Q: Which surface does this 91-residue minibinder cover on its target, a phosphoesterase from Eggerthellales?

Target: MKVGLVSDLHRQLPTAVMEALQGVDRILCAGDIEVEPILWELQTIAPVTAVKGNNDYGIDLPLSTTFILEGVRFFMVHRPQDIGTPADDVAVVVHGHTHIPRNEVIGGVHYINPGSPSYPRGGSDPSVAILILRDSAVERVEFISVGEYEKMPPRQG

Starting binder: MLSPAYYRSKLKEAEAFLKRAFANGADKLTVSQLVNLRAGAGILFSLVRAARKERNRAGVRILRSFLRRAEAKYRGKKQHVRIVRYLLSQL

Structure prediction before any mutation:
């Protein structure tokens, strides 16, 4: 099973994000979309599970959610400070907020932030993530660069 | 309230975009096809929202009829059918 992860789009859904997510079985959106039409556009690619970010005023989304995909239990919440201690059976924690890609294993639990396609921070690329789930486990985590900054031309032209 | 003629006109526009998006039947859409998908789906989402917000029974009926015909027409195109079914669920 392929799972697309996206977060912190902040009113923008670049076509490169949709291109990168093609072929996934599910999309997880860790919040800060700011406009509901982004969720609808993501639904054109795959079924979407989303949580509310701190900038998602007036959007009807849960603050956190838990679910099972391919025998893997997920906990998803927008802010890392709201993760707390995951339940014993949680294998993957997905979050956003920092706009910085994260792929850490702590106590056997994967902590994943896909970064931000619109407003990357900490010198990171604009990114989404792809999780490969197999045999009730995380097989692989991939980060995909989904944009290039237009830079000022070099002085030589 | 938006008129039945408005809904039908916008649906023709959306259909043209969606035909271009799904012309090849490939599993993966090109960037150009994705641009057309977004344009067509964007019109459909806007019409669904407008019909619900206005409580426009004629608008809902026109949209539902269009979407059910689209479901039948594009039966072998999984991504197109999924979008149509999602929009039907929002009416």
């Amino acid at each position: 099973m392929k799972v697309g992860l996206v977060s912190d789009l902040h009113r923008q859904l670049p076509t490169a994000v949709m291109e990168a997510l093609q072929g996934v079985d599910r999309i997880l959106c860790a919040g800060d979309i700011e406009v509901e039409p982004i969720l609808w556009e993501l639904q054109t690619i795959a079924p979407v599970t989303a949580v509310k970010g701190n900038n998602d005023y007036g959007i009807d989304l849960p603050l956190s959610t838990t679910f099972i995909l391919e025998g893997v239990r997920f906990f998803m919440v927008h802010r890392p400070q709201d993760i707390g201690t995951p339940a014993d059976d949680v294998a993957v924690v997905v979050h956003g907020h920092t706009h910085i890609p994260r792929n850490e294993v702590i106590g056997g639990v994967h902590y994943i932030n896909p970064g931000s396609p619109s407003y990357p921070r900490g010198g990171s690329d604009p990114s989404v993530a792809i999780l490969i789930l197999r045999d009730s486990a995380v097989e692989r985590v991939e980060f995909i660069s989904v944009g290039e900054y237009e830079k000022m031309p070099p002085r030589q032209g | 309230m938006l008129s039945p003629a408005y809904y039908r006109s916008k649906l023709k526009e959306a259909e043209a975009f969606l035909k271009r998006a799904f012309a090849n039947g490939a599993d993966k859409l090109t960037v150009s096809q994705l641009v057309n998908l977004r344009a067509g789906a964007g019109i459909l989402f806007s019409l669904v929202r407008a019909a619900r917000k206005e409580r426009n029974r004629a608008g809902v009926r026109i949209l539902r009829s269009f979407l059910r015909r689209a479901e039948a027409k594009y039966r072998g195109k999984k991504q197109h059918v999924r979008i149509v079914r999602y929009l039907l669920s929002q009416l």

A: It covers two target helices and their adjoining loops. The binder's second helix lies across target T15, M18, W40, E41 and T44, while its fourth meets the stretch from W40 to P47. All structures and outcomes here are computed predictions, not measurements.

Q: How does the L29->S, R38->W variant fare against the start?

A: It is predicted to fare far worse. Originally, binder R38 in the second helix forms a salt bridge with target E41 and hydrogen bonds to T15 and the L13 backbone, while binder L29, in a loop, bonds to target Q22 through its backbone. The variant cannot be placed reliably. Losing arginine's polar network is a plausible cause, though neither substitution is isolated.

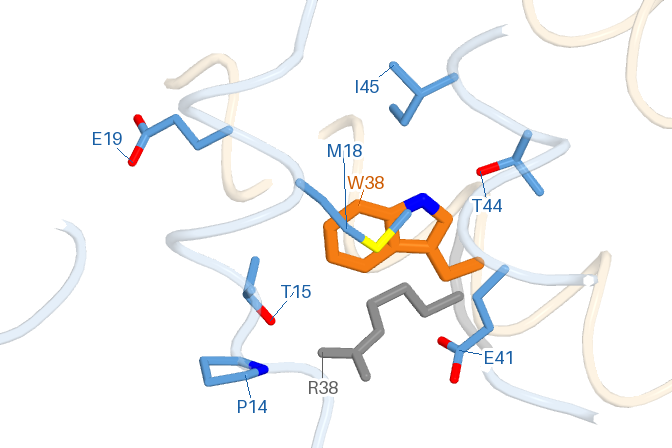
R38->W overlaid on the earlier pose near target T15, M18 and E41, with the old side chain gray, the new orange and target residues blue. Dashes in these pictures mark polar contacts in a single prediction; the text follows the consensus of the predictions, so the two can differ.

Q: How does predicted affinity change with V31->L and R82->Y?

A: It falls. Binder R82, in the fourth helix, hydrogen bonds to the backbone of target Q43, T44 and I45; tyrosine bonds only to Q43 and leaves T44 and I45. That may outweigh the closer packing of binder L31 against target T15.

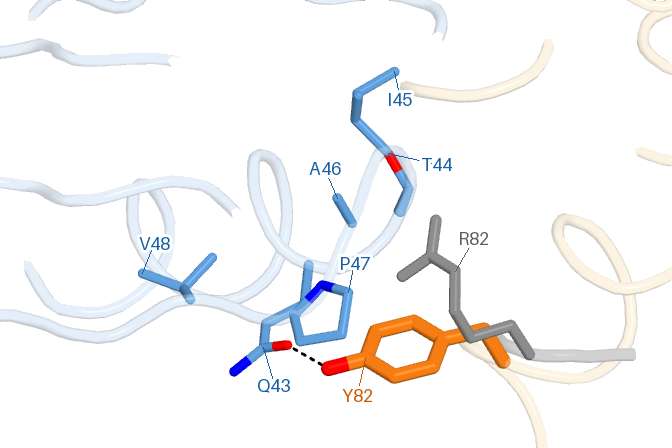
R82->Y beside target Q43 through V48.

Q: Do R82->N, I83->V and L87->A reduce binding?

A: No, predicted binding increases, making this the running best. In the fourth helix, N82 keeps target T44 contact and a bond to the I45 backbone, V83 still meets T44, and position 87 has no steady contact before or after. Binder Q79 switches its hydrogen bond from target T44 to Q22. Smaller side chains may let this helix settle better.

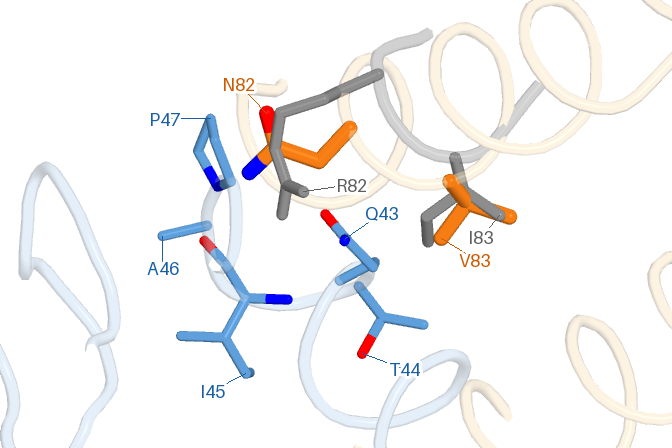
R82->N and I83->V beside target Q43 through P47.

Q: How does the step with K28->R, V35->K and A72->K fare?

A: About equally in the prediction, so it is not kept. Like the lysine, binder loop residue R28 rests against target Q22, and it adds hydrogen bonds to the E19 and Q22 backbone, without evident benefit. Binder positions 35 and 72 make no lasting contact either way.

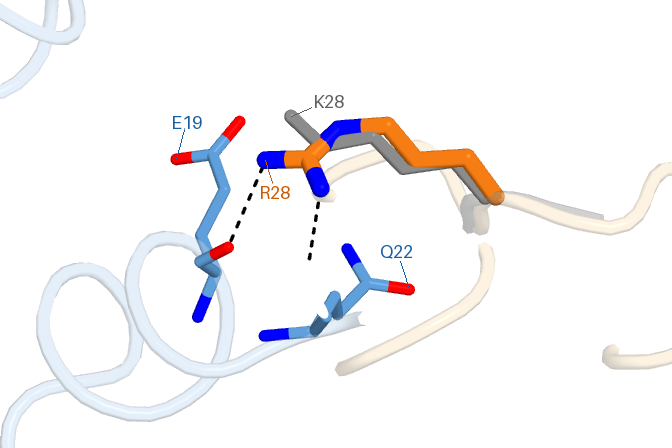
K28->R beside target E19 and Q22.

Q: Describe the change in predicted affinity from F45->Y and N82->P.

A: It rises, and both substitutions carry forward. In the second helix, F45 touches target W40 and T44, whereas Y45 spans E36, P37 and W40. Binder P82 trades target T44 and I45 for packing against A46 and P47. Binder A41 and L44 also close onto target W40, although binder R49 leaves it and Q79 loses its bond. Better nonpolar fit may outweigh the lost hydrogen bonds.

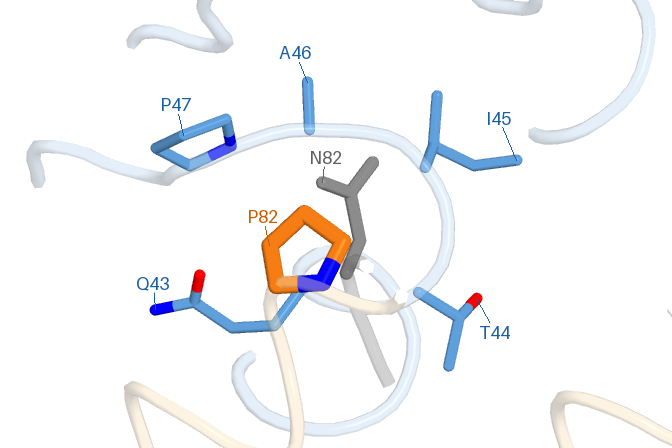
N82->P beside target T44, I45, A46 and P47.

Q: Do Y45->W and V48->I reduce binding?

A: Yes, predicted binding drops sharply. Binder W45 keeps target W40 but loses E36 and P37, and binder positions 48 and 41 both lose W40. The bulkier pair may disturb the fit around that ring.

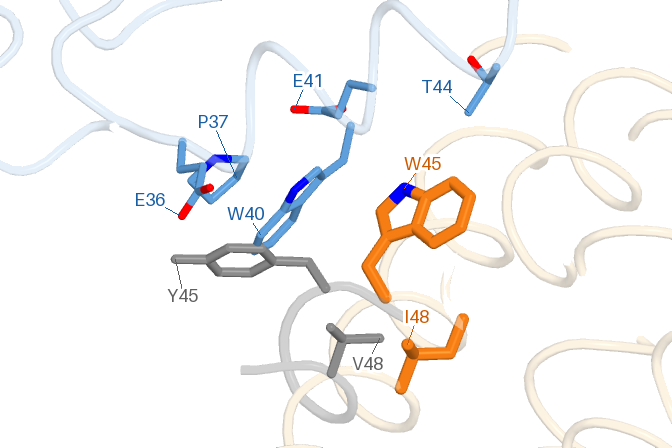
Y45->W and V48->I near target E36, P37 and W40.

Q: How does R38->Q with Q90->E compare with the running best?

A: It is predicted to fare far worse. Binder Q38 hydrogen bonds to target E41 but lacks the salt bridge and the bonds to L13 and T15. In the fourth helix, E90 still touches target W40 but brings negative charge near E36. Both probably hurt, despite a salt bridge gained between binder R49 and target E36.

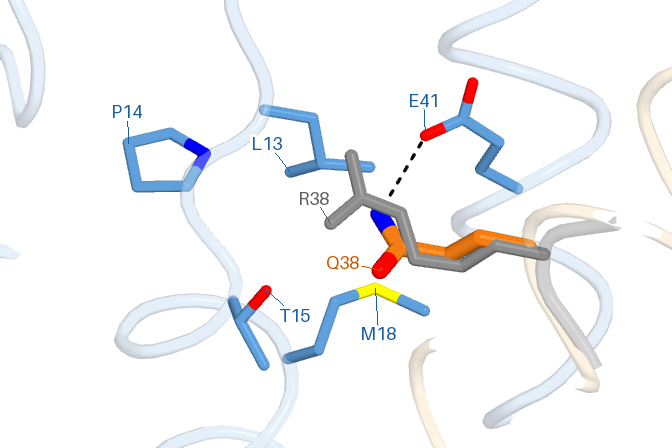
R38->Q near target L13, T15, M18 and E41.

Q: What happens to predicted affinity with L29->F, L44->A and V83->L?

A: It falls steeply. In the running best, binder L29 bonds to target Q22, binder L44 touches target W40, and binder V83 nestles against target W40, Q43 and T44, with a backbone bond to Q43. No dependable pose emerges for the variant, so lost packing at 44 and crowding at 83 are only possibilities.

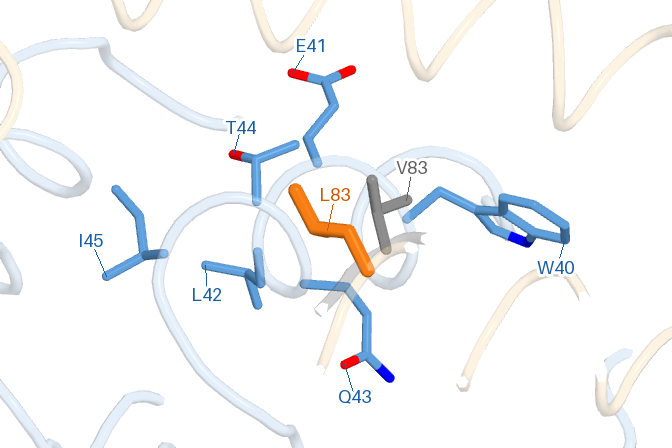
V83->L overlaid on the earlier pose near target W40, Q43 and T44.

Q: Do K28->F, A87->L and Q90->E reduce binding?

A: Yes, a large loss is predicted. Beforehand, binder K28 only grazes target Q22, while binder A87 and Q90 lie against target W40. The variant's placement is uncertain, but leucine may crowd W40 and glutamate may repel target E36.

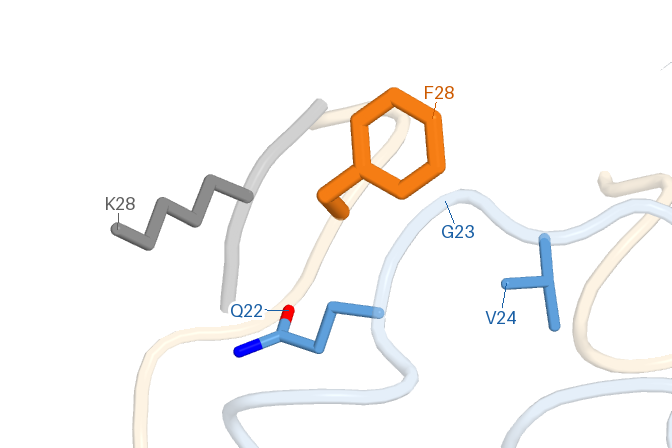
K28->F overlaid on the earlier pose near target Q22, G23 and V24.

Q: How does the K28->L, L29->Y, Y86->N variant fare?

A: Far worse, as modelled. Binder Y86, in the fourth helix, covers target W40 and Q43, and asparagine has no ring to do the same. With no trustworthy pose, however, the loop substitutions beside target Q22 could equally be responsible.

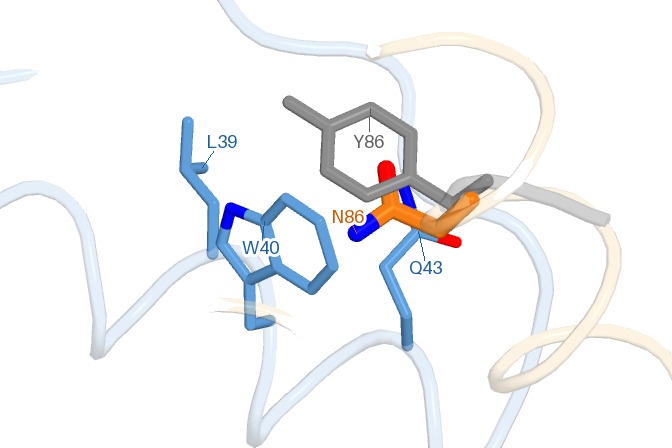
Y86->N overlaid on the earlier pose near target L39, W40 and Q43.

Q: Describe the effect of L29->V, L37->N and A87->K on predicted affinity.

A: It falls greatly. The original binder residues contact target Q22, T44 and W40, respectively, and their replacements cannot be positioned with confidence. Polar or charged groups at 37 and 87 may suit these packing sites poorly.

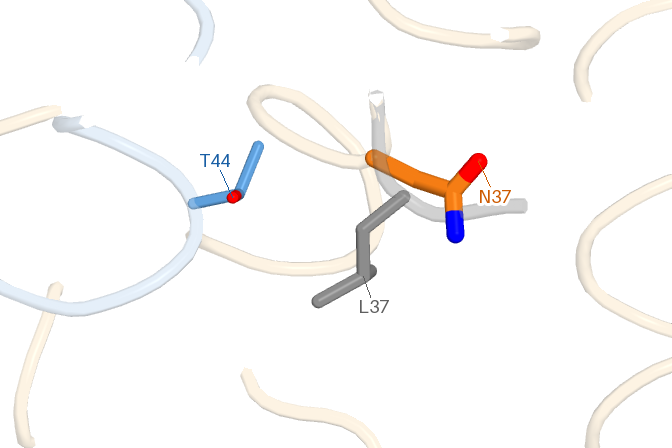
L37->N overlaid on the earlier pose near target T44.

Q: Do Y45->H and Y86->W reduce binding?

A: Yes, computed binding is much weaker. Binder H45 gains a hydrogen bond to target W40 but gives up E36 and P37, while binder W86 retains target W40 and Q43. Binder A41 loses W40 and binder R38 packs less extensively, as in the step with Y45->W, suggesting that tyrosine helps seat the second helix.

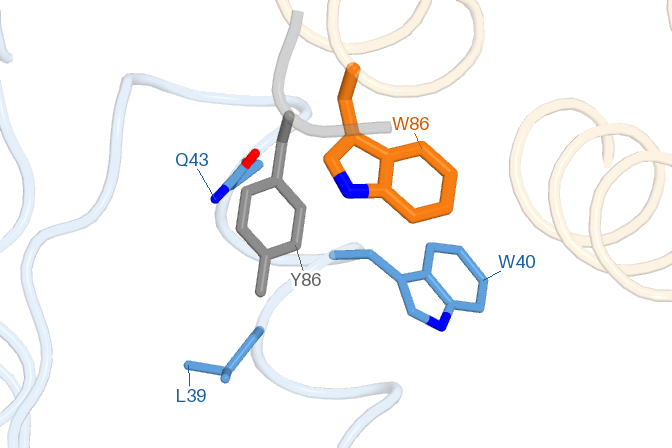
Y86->W beside target L39, W40 and Q43.

Q: How does the step with L29->P, P82->R and V83->I fare?

A: It is predicted to fare worse. Binder P29, lacking a backbone NH, loses the bond to target Q22, and binder I83 loses target Q43, including the backbone bond. Binder R82 touches target Q43 and T44 as well as A46 and P47, but without its starting hydrogen bonds. New polar contacts from binder R49 and Q79 apparently do not compensate.

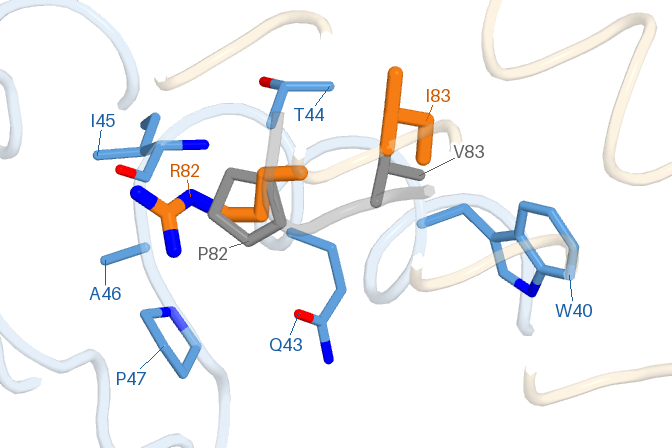
P82->R and V83->I near target W40 and Q43 through P47.

Q: How does predicted affinity respond to R38->E and L44->V?

A: It drops heavily. Glutamate puts a negative charge where arginine pairs with target E41, and valine shortens a side chain that reaches target W40. Repulsion is a reasonable inference, though there is no reliable pose to show it.

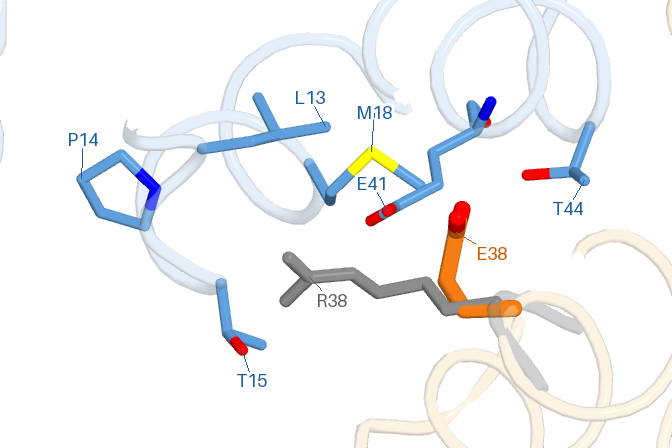
R38->E overlaid on the earlier pose near target L13, T15 and E41.

Q: Do K28->R and V35->K reduce binding?

A: No, predicted binding increases, and both are kept. Where binder K28 only brushes target Q22, R28 packs against it and hydrogen bonds to the E19 backbone. Binder position 35 still has no steady contact. The same pair makes little difference earlier, alongside A72->K and before Y45 and P82; the contacts do not explain why.

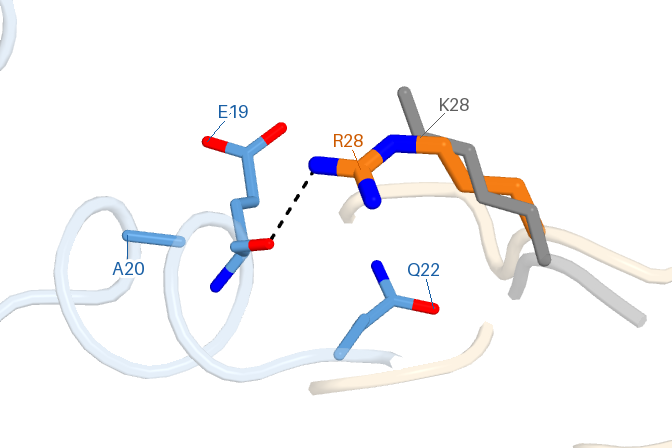
K28->R beside target E19, A20 and Q22.

Q: Which design is best overall?

A: The one carrying K28->R, V35->K, F45->Y, R82->P, I83->V and L87->A. Its interface is confidently modelled, and it is predicted to bind far better than the start.

Final binder: MLSPAYYRSKLKEAEAFLKRAFANGADRLTVSQLKNLRAGAGILYSLVRAARKERNRAGVRILRSFLRRAEAKYRGKKQHVPVVRYALSQL

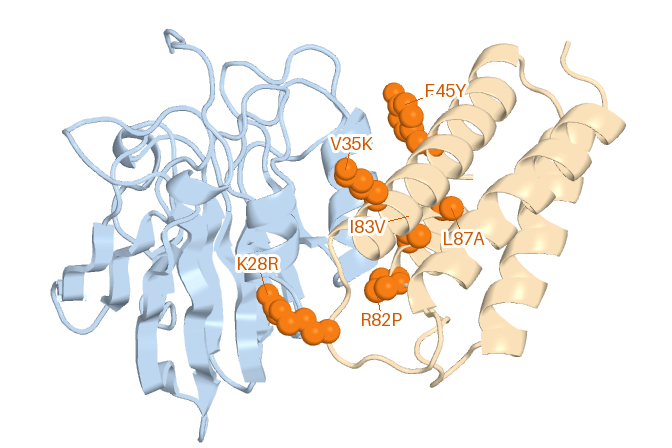
The final complex, with the target pale blue, the binder pale orange and side chains that differ from the start as orange spheres.

Q: What does this target want from a binder?

A: The predictions favor arginine at binder position 38, linking target E41, T15 and the L13 backbone, with binder L34 and L37 covering target M18 and T44. They favor surrounding target W40 with binder A41, L44, Y45, V48, V83, Y86, A87 and Q90, keeping positions 82, 83 and 87 compact, and holding the target's E19 and Q22 edge with binder R28 and the L29 backbone.

Because substitutions come in groups, individual blame is tentative. Still, the predictions disfavor replacing binder R38, tryptophan or histidine at 45, proline at 29, shorter side chains at 44, asparagine at 37 or 86, extra bulk at 83 or 87, and negative charge facing target E36 or E41.